# Side-chain swaps in a minibinder against a cold-shock domain protein

The site on this CSD domain-containing protein from Candidatus Peregrinibacteria posed a problem of mixed chemistry. Its strands displayed phenylalanine rings among lysines, threonines and histidine, with aspartates in nearby loops. A binder had to cover a greasy surface while accommodating charged and polar neighbours that are costly to remove from water.

Target sequence: MTTGIIKTKTEKGFGFITVEGSDDVFFHHSACNGQYEMFEIGQKVQFDIVKGDKGPKAENVSAVSGNDDVAEAPVEDESMAA

Starting minibinder, 74 residues: SLAFEHSAAALQRVLAALVKILDRLEEIAKREGLDAMRRAARRVARRLFRRSRRAGRVFELMFDEHAKEVEARQ

The predicted pose of the binder on its target:
């Protein structure tokens, strides 16, 4: 199980996922269980990396529901007295 | 190299160019059949591999999936 960020997607139904510390991983809409159209660039996803005939690709791509609440950063900045 | 291009915009431009190549290959399939499309795709792949191994592999991944869709529509 690998997680990554949607980097690109095309109208033809494929794109790339950015994985920290690794090369980008190819994915195709057939690996997304009907969810491809709902993914947005920048969205966190989880997937398996599978060796295909032409190189590695993502399979079982789905949204990560528990991606640690990055949108809920602390709001206070008490040192800003300037 | 294409393999380490990190800009999403630059990668999207490369993918858009490859999509146009797939469109032309689909036209060949409609006019001359799947065998003609596959022969043309091999020539494209050879040209891409001479410039970049990563670009050649990306094209082959894209073509494999696209060819399945074209064949299913036949």
């Amino acid at each position: 199980m690998t997680t990554g960020i949607i980097k690109t997607k095309t109208e033809k139904g494929f794109g790339f996922i950015t994985v920290e510390g690794s090369d980008d991983v190819f994915f195709h809409h057939s690996a997304c269980n009907g969810q491809y159209e709902m993914f947005e660039i920048g969205q966190k996803v989880q997937f398996d990396i599978v060796k295909g005939d032409k190189g590695p690709k993502a399979e079982n791509v789905s949204a990560v529901s528990g991606n640690d609440d990055v949108a809920e950063a602390p709001v206070e900045d008490e040192s800003m007295a300037a | 190299s294409l393999a380490f291009e990190h800009s999403a915009a630059a990668l999207q431009r490369v993918l858009a160019a490859l999509v146009k190549i797939l469109d032309r290959l689909e036209e060949i399939a409609k006019r001359e059949g799947l065998d003609a499309m596959r022969r043309a795709a091999r020539r494209v792949a050879r040209r891409l591999f001479r410039r970049s191994r990563r670009a050649g592999r990306v094209f082959e991944l894209m073509f494999d999936e696209h060819a399945k869709e074209v064949e299913a529509r036949q």

All structures and outcomes here were computed predictions, and none was tested by experiment.

The binder faced the target mainly through its first and third helices. Each trial applied one or more swaps to the template, meaning the best design up to that point, and was judged against it.

## Trial 1: Leucine 11 to tyrosine

For leucine 11 to tyrosine, the predicted binding verdict was unfavorable. In the binder's first helix, Leu11 had rested against target Lys7, Thr8 and Phe16, whereas the variant could not be placed reliably. A larger ring with a polar tip may have fitted that space poorly. The leucine stayed.

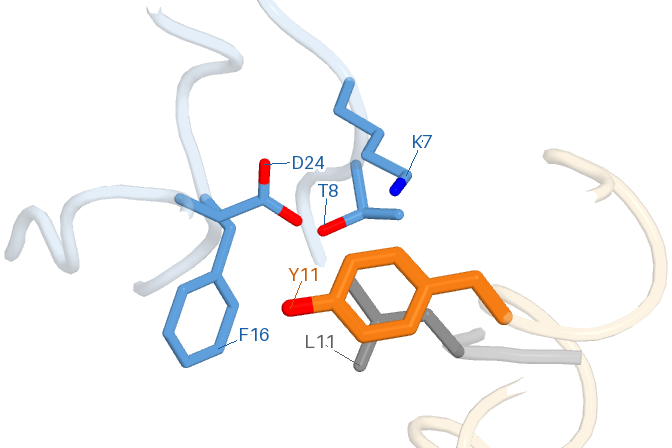
Leucine 11 to tyrosine, with the old side chain gray, the new one orange, and target Lys7, Thr8, Phe16 and Asp24 blue. These views use one predicted model apiece and draw its polar contacts as dashes; the text counts only contacts that most of the models share.

## Trial 2: Phenylalanine 4 to aspartate

Bearing the swap of phenylalanine 4 to aspartate, the binder was predicted to bind about as strongly as before. Neither side chain at this loop position engaged the target consistently. Binder Arg54 gained a salt bridge to target Asp24 without evident benefit, and the swap was not kept.

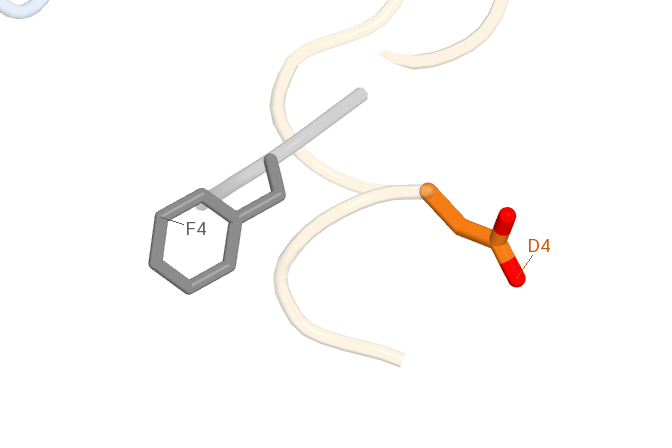
Phenylalanine 4 to aspartate, with the old binder laid onto the new pose and no target residue near enough to draw.

## Trial 3: Serine 7 to phenylalanine, arginine 54 to methionine, leucine 61 to phenylalanine

Owing to these three swaps, the modelled complex weakened greatly. In the template, loop residue Ser7 had grazed target Lys7. On the binder's third helix, Arg54 had no regular partner, while Leu61 lay against target Phe26 and Lys54. The variant had no dependable pose, so the loss could not be traced to one swap. All were dropped.

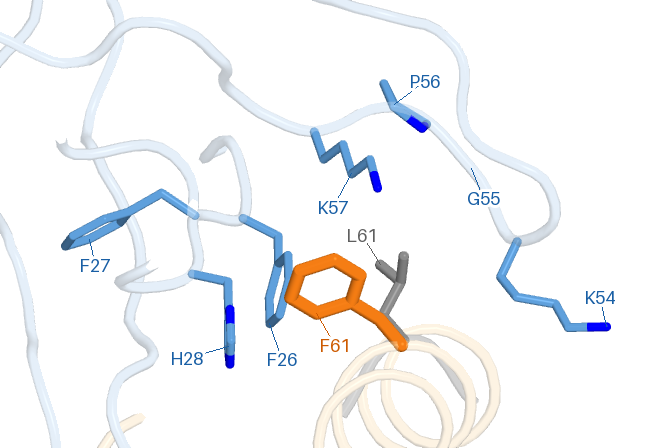
Leucine 61 to phenylalanine, overlaid on the earlier pose near target Phe26, His28 and Lys54.

## Trial 4: Leucine 15 to lysine, aspartate 23 to tyrosine, glutamate 26 to glutamine

This triple variant of the first helix showed far poorer predicted binding and was discarded. Binder Leu15 had covered target Thr10, Phe14 and Phe16, and binder Asp23 had formed a salt bridge with target Lys12, which binder Glu26 also brushed. No trustworthy pose emerged. Placing a charge against the rings and removing the salt bridge were both plausible causes.

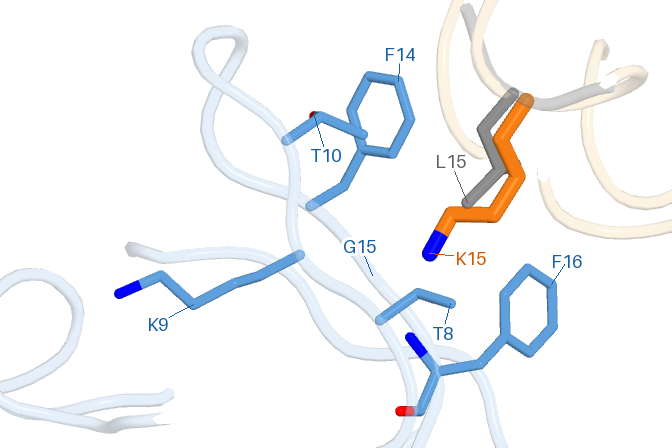
Leucine 15 to lysine, overlaid on the earlier pose near target Thr10, Phe14 and Phe16.

## Trial 5: Arginine 54 to glutamine

Versus the template, the arginine 54 to glutamine variant was predicted to be about an equally good binder. Neither residue held a lasting contact with the target, suggesting that the positive charge was dispensable. The template was unchanged.

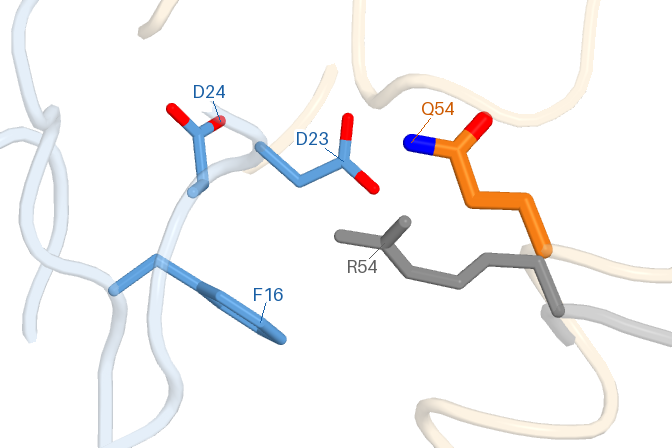
Arginine 54 to glutamine, with target Phe16, Asp23 and Asp24.

## Trial 6: Serine 7 to glutamate, aspartate 23 to leucine, leucine 61 to lysine

Relative to the template, these swaps sharply weakened the computed association, and none was kept. They altered the binder loop beside target Lys7, removed the salt bridge to target Lys12, and put a positive charge where leucine had met target Phe26 and Lys54. Charge burial or repulsion may have contributed, but the pose was uncertain and the effects inseparable.

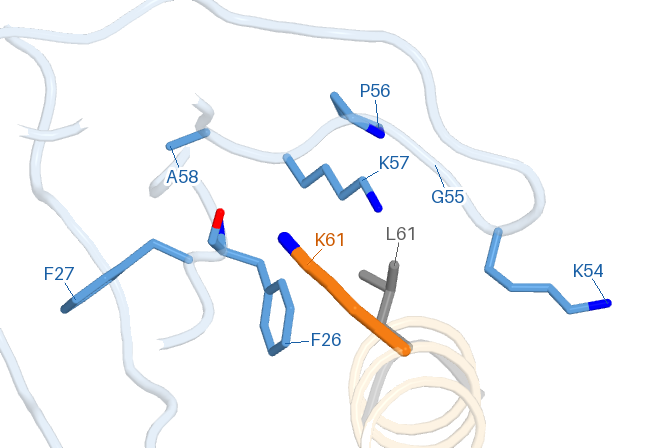
Leucine 61 to lysine, overlaid on the earlier pose near target Phe26, Lys54 and Lys57.

## Trial 7: Leucine 61 to phenylalanine

For leucine 61 to phenylalanine alone, the computed verdict on binding was unfavorable. The leucine had fitted against target Phe26 and Lys54, while the variant found no convincing placement. Both side chains are hydrophobic, so the rigid ring was perhaps hard to accommodate in this template, which kept its leucine.

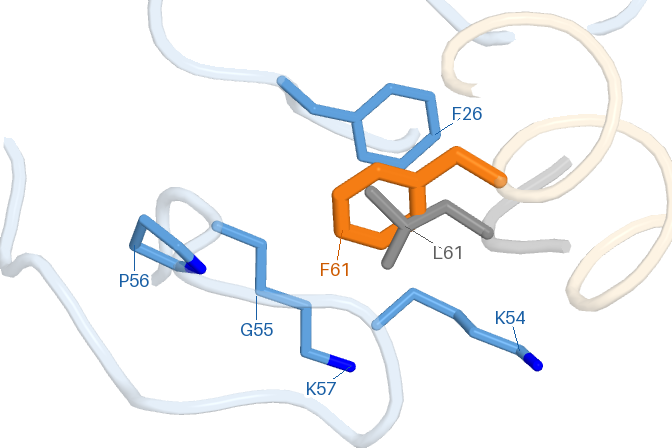
Leucine 61 to phenylalanine, with target Phe26, Lys54, Gly55, Pro56 and Lys57.

## Trial 8: Arginine 54 to leucine, arginine 57 to alanine, glutamate 69 to asparagine

Bearing these swaps in its third helix, the binder was expected to bind much less strongly. Binder Arg54 had lacked a stable contact, binder Arg57 had skimmed target Lys54, and binder Glu69 had hydrogen-bonded to target His29. The shorter asparagine might have missed that bond, though without a reliable pose no swap could be singled out. The set was dropped.

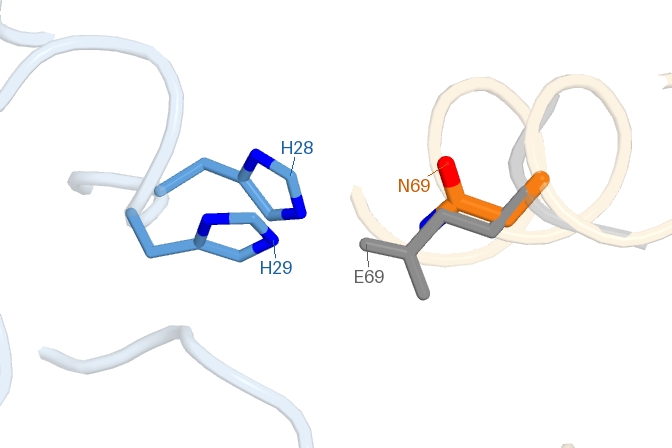
Glutamate 69 to asparagine, overlaid on the earlier pose near target His28 and His29.

## Trial 9: Serine 7 to tyrosine

Owing to the swap of serine 7 to tyrosine, the predicted complex weakened. The serine had only lightly touched target Lys7, and the variant's placement was unclear, so contacts explained little. The loop may have had trouble accepting a bulky ring. Serine was retained.

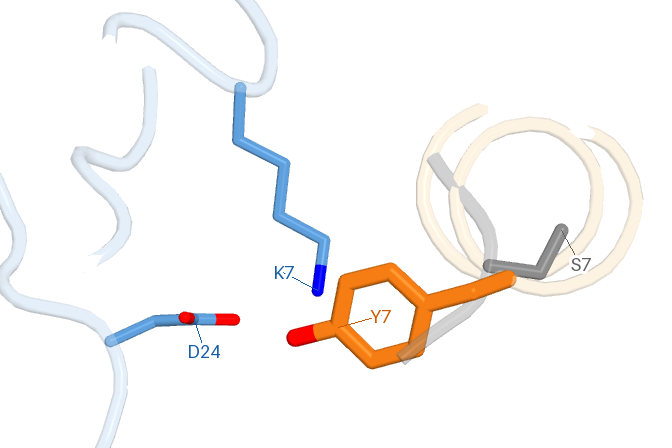
Serine 7 to tyrosine, overlaid on the earlier pose near target Lys7 and Asp24.

## Trial 10: Leucine 18 to isoleucine

The leucine 18 to isoleucine variant showed far better predicted binding and became the template. Neither residue at this first-helix position made a persistent target contact, so the contacts did not explain the gain. Isoleucine branches closer to the backbone and might have adjusted how the binder's helices sat together.

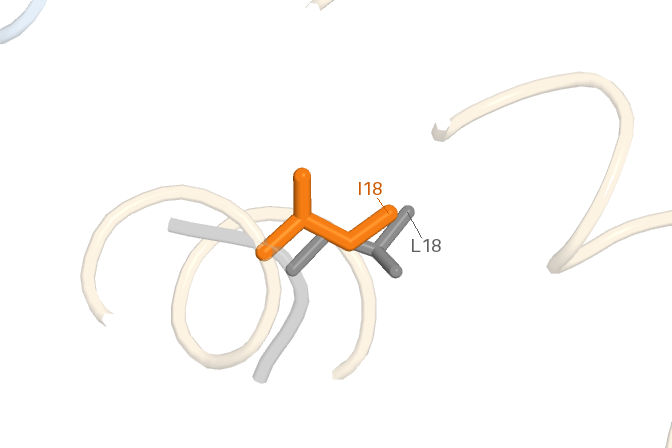
Leucine 18 to isoleucine, with no target residue near enough to draw.

## Trial 11: Leucine 15 to methionine

Versus the new template, the leucine 15 to methionine variant was predicted to be the stronger binder. In that template, Leu15 touched target Thr10 and Phe16. Methionine kept both and also reached target Phe14 and Gly15, while binder Leu61 gained contact with target Phe16. The longer, flexible, nonpolar chain probably followed the aromatic surface more closely. The swap was carried forward.

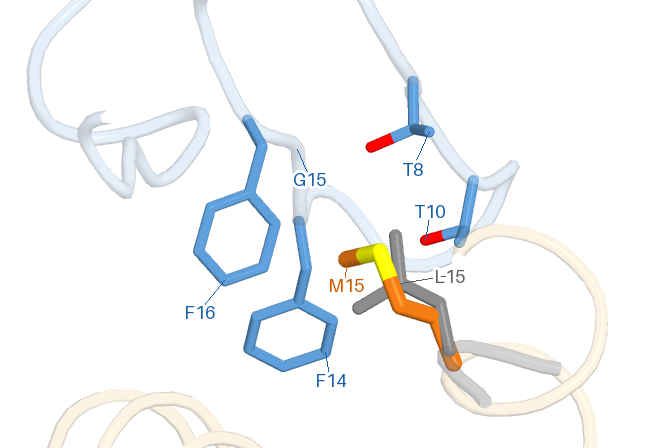
Leucine 15 to methionine, with target Thr10, Phe14, Gly15 and Phe16.

## Trial 12: Lysine 68 to arginine

Relative to the template, lysine 68 to arginine left the modelled association about the same. Either residue held a positive charge on the third helix near target Lys57, so any repulsion presumably remained. Binder Glu65 gained a hydrogen bond to target His28 with no clear benefit. The lysine stayed.

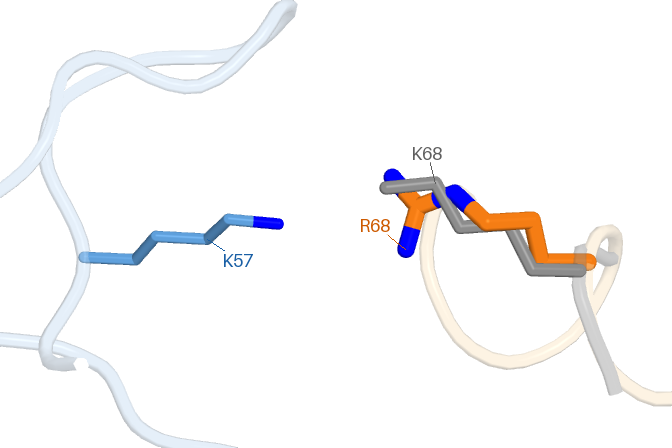
Lysine 68 to arginine, with target Lys57.

## Trial 13: Valine 58 to isoleucine, glutamate 60 to tyrosine, leucine 61 to aspartate

For these third-helix swaps, the predicted binding verdict was strongly unfavorable. Binder Ile58 and Tyr60 preserved their predecessors' contacts with target Phe16 and Lys54, respectively. Binder Asp61 still met target Phe26 but lost target Phe16 and Lys54. A short, charged group beside the rings was a likely cause, though it was not tested alone. A new salt bridge from binder Asp64 to target Lys54 and a hydrogen bond from binder Glu69 to target His28 did not compensate, and the template stood.

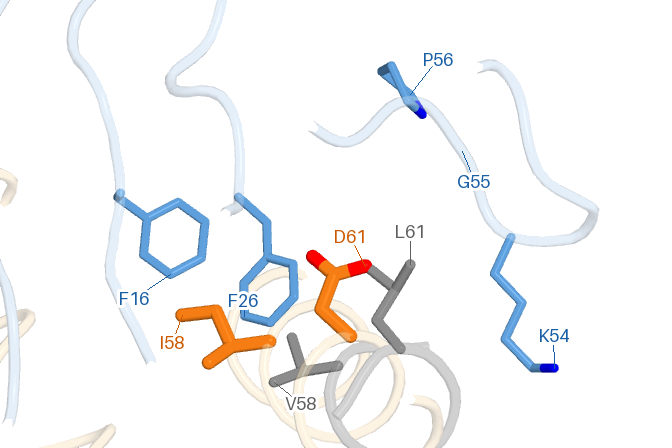
Leucine 61 to aspartate and valine 58 to isoleucine, with target Phe16, Phe26 and Lys54.

## Trial 14: Glutamate 5 to phenylalanine, alanine 16 to aspartate, arginine 54 to serine

Bearing these three swaps, the binder was predicted to bind more strongly, and all entered the template. None of the old residues had engaged the target steadily. Now Phe5 in the binder's loop leaned on target Asp24, Asp16 in its first helix grazed target Thr10, and its Ser54 remained unpartnered. The added contact at the rim may have helped, but no swap could be credited individually.

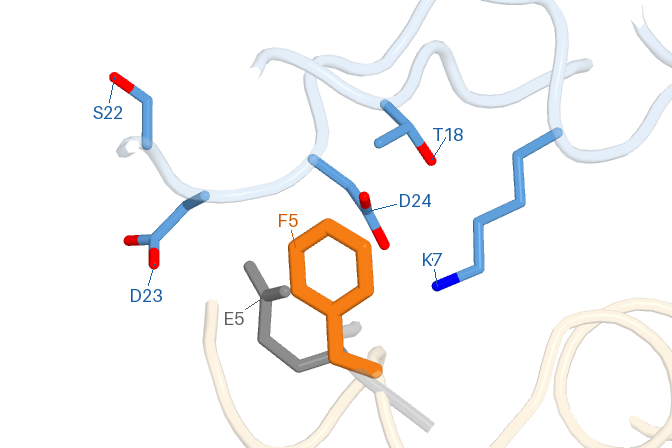
Glutamate 5 to phenylalanine, with target Lys7, Thr18, Ser22, Asp23 and Asp24.

## Trial 15: Leucine 61 to phenylalanine

With leucine 61 to phenylalanine on this template, the modelled complex stayed about as strong as before. The ring kept target Phe26 and Lys54 but traded target Phe16 for Gly55. Binder Met15 gained target Thr8, while binder Met62 lost target Phe26. These exchanges may have balanced out, and the swap was not adopted. Its cost in trial 7 suggested that tolerance for the ring depended on the rest of the binder.

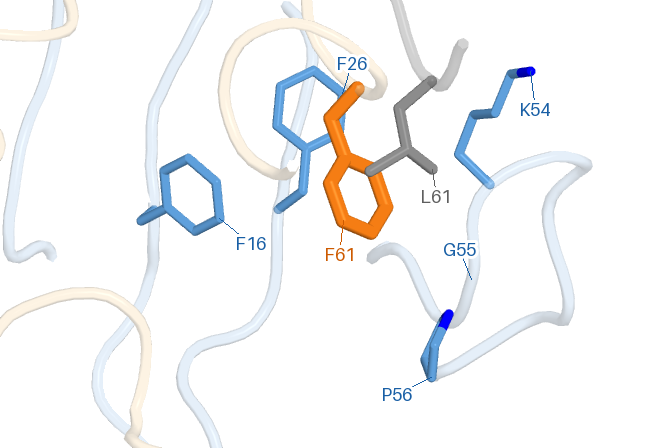
Leucine 61 to phenylalanine, with target Phe16, Phe26, Lys54, Gly55 and Pro56.

## Trial 16: Leucine 22 to lysine

The leucine 22 to lysine variant showed far poorer computed binding. Leu22, on the binder's first helix, had lain against target Phe14, and the variant could not be positioned with confidence. A charged side chain was probably a poor cover for that ring. The leucine was kept.

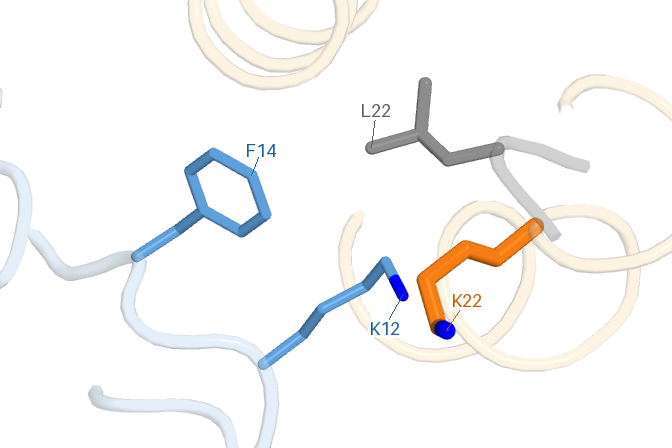
Leucine 22 to lysine, overlaid on the earlier pose near target Lys12 and Phe14.

## The best design and what the predictions favored

The best design was the template from trial 14, predicted to bind far better than the start and with a confidently modelled interface. It carried glutamate 5 to phenylalanine, leucine 15 to methionine, alanine 16 to aspartate, leucine 18 to isoleucine and arginine 54 to serine.

Final sequence: SLAFFHSAAALQRVMDAIVKILDRLEEIAKREGLDAMRRAARRVARRLFRRSRSAGRVFELMFDEHAKEVEARQ

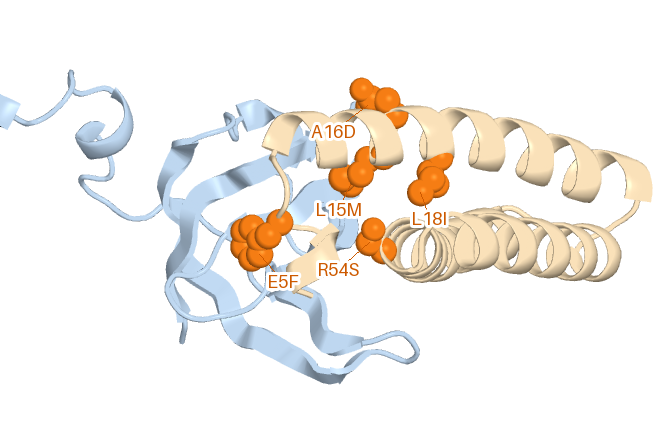
The final complex, with the target pale blue, the binder pale orange, and side chains that differ from the start as orange spheres.

The predictions favored a nonpolar, aliphatic cover for target Phe14, Phe16 and Phe26, supplied by binder Leu11, Met15, Leu22, Val58, Leu61 and Met62. Methionine outperformed leucine at binder position 15, and isoleucine at 18 brought a large predicted gain without any consistent target contact.

Around that core, the favored design matched polar partners. Binder Asp23 and Glu65 formed salt bridges with target Lys12 and Lys57, binder Gln12 hydrogen-bonded to the backbone of target Lys9, and binder Glu69 to target His29. None of these was tested alone, nor was the rim contact of binder Phe5. Binder positions 4, 54 and 68 tolerated the single swaps tried.

The predictions argued against tyrosine at binder positions 7 and 11, and phenylalanine at 61 was at best neutral. Above all, they favored keeping charge off the aromatic patch, since every variant with a charged residue at binder position 15, 22 or 61 fared far worse, although only the swap at 22 was tested in isolation.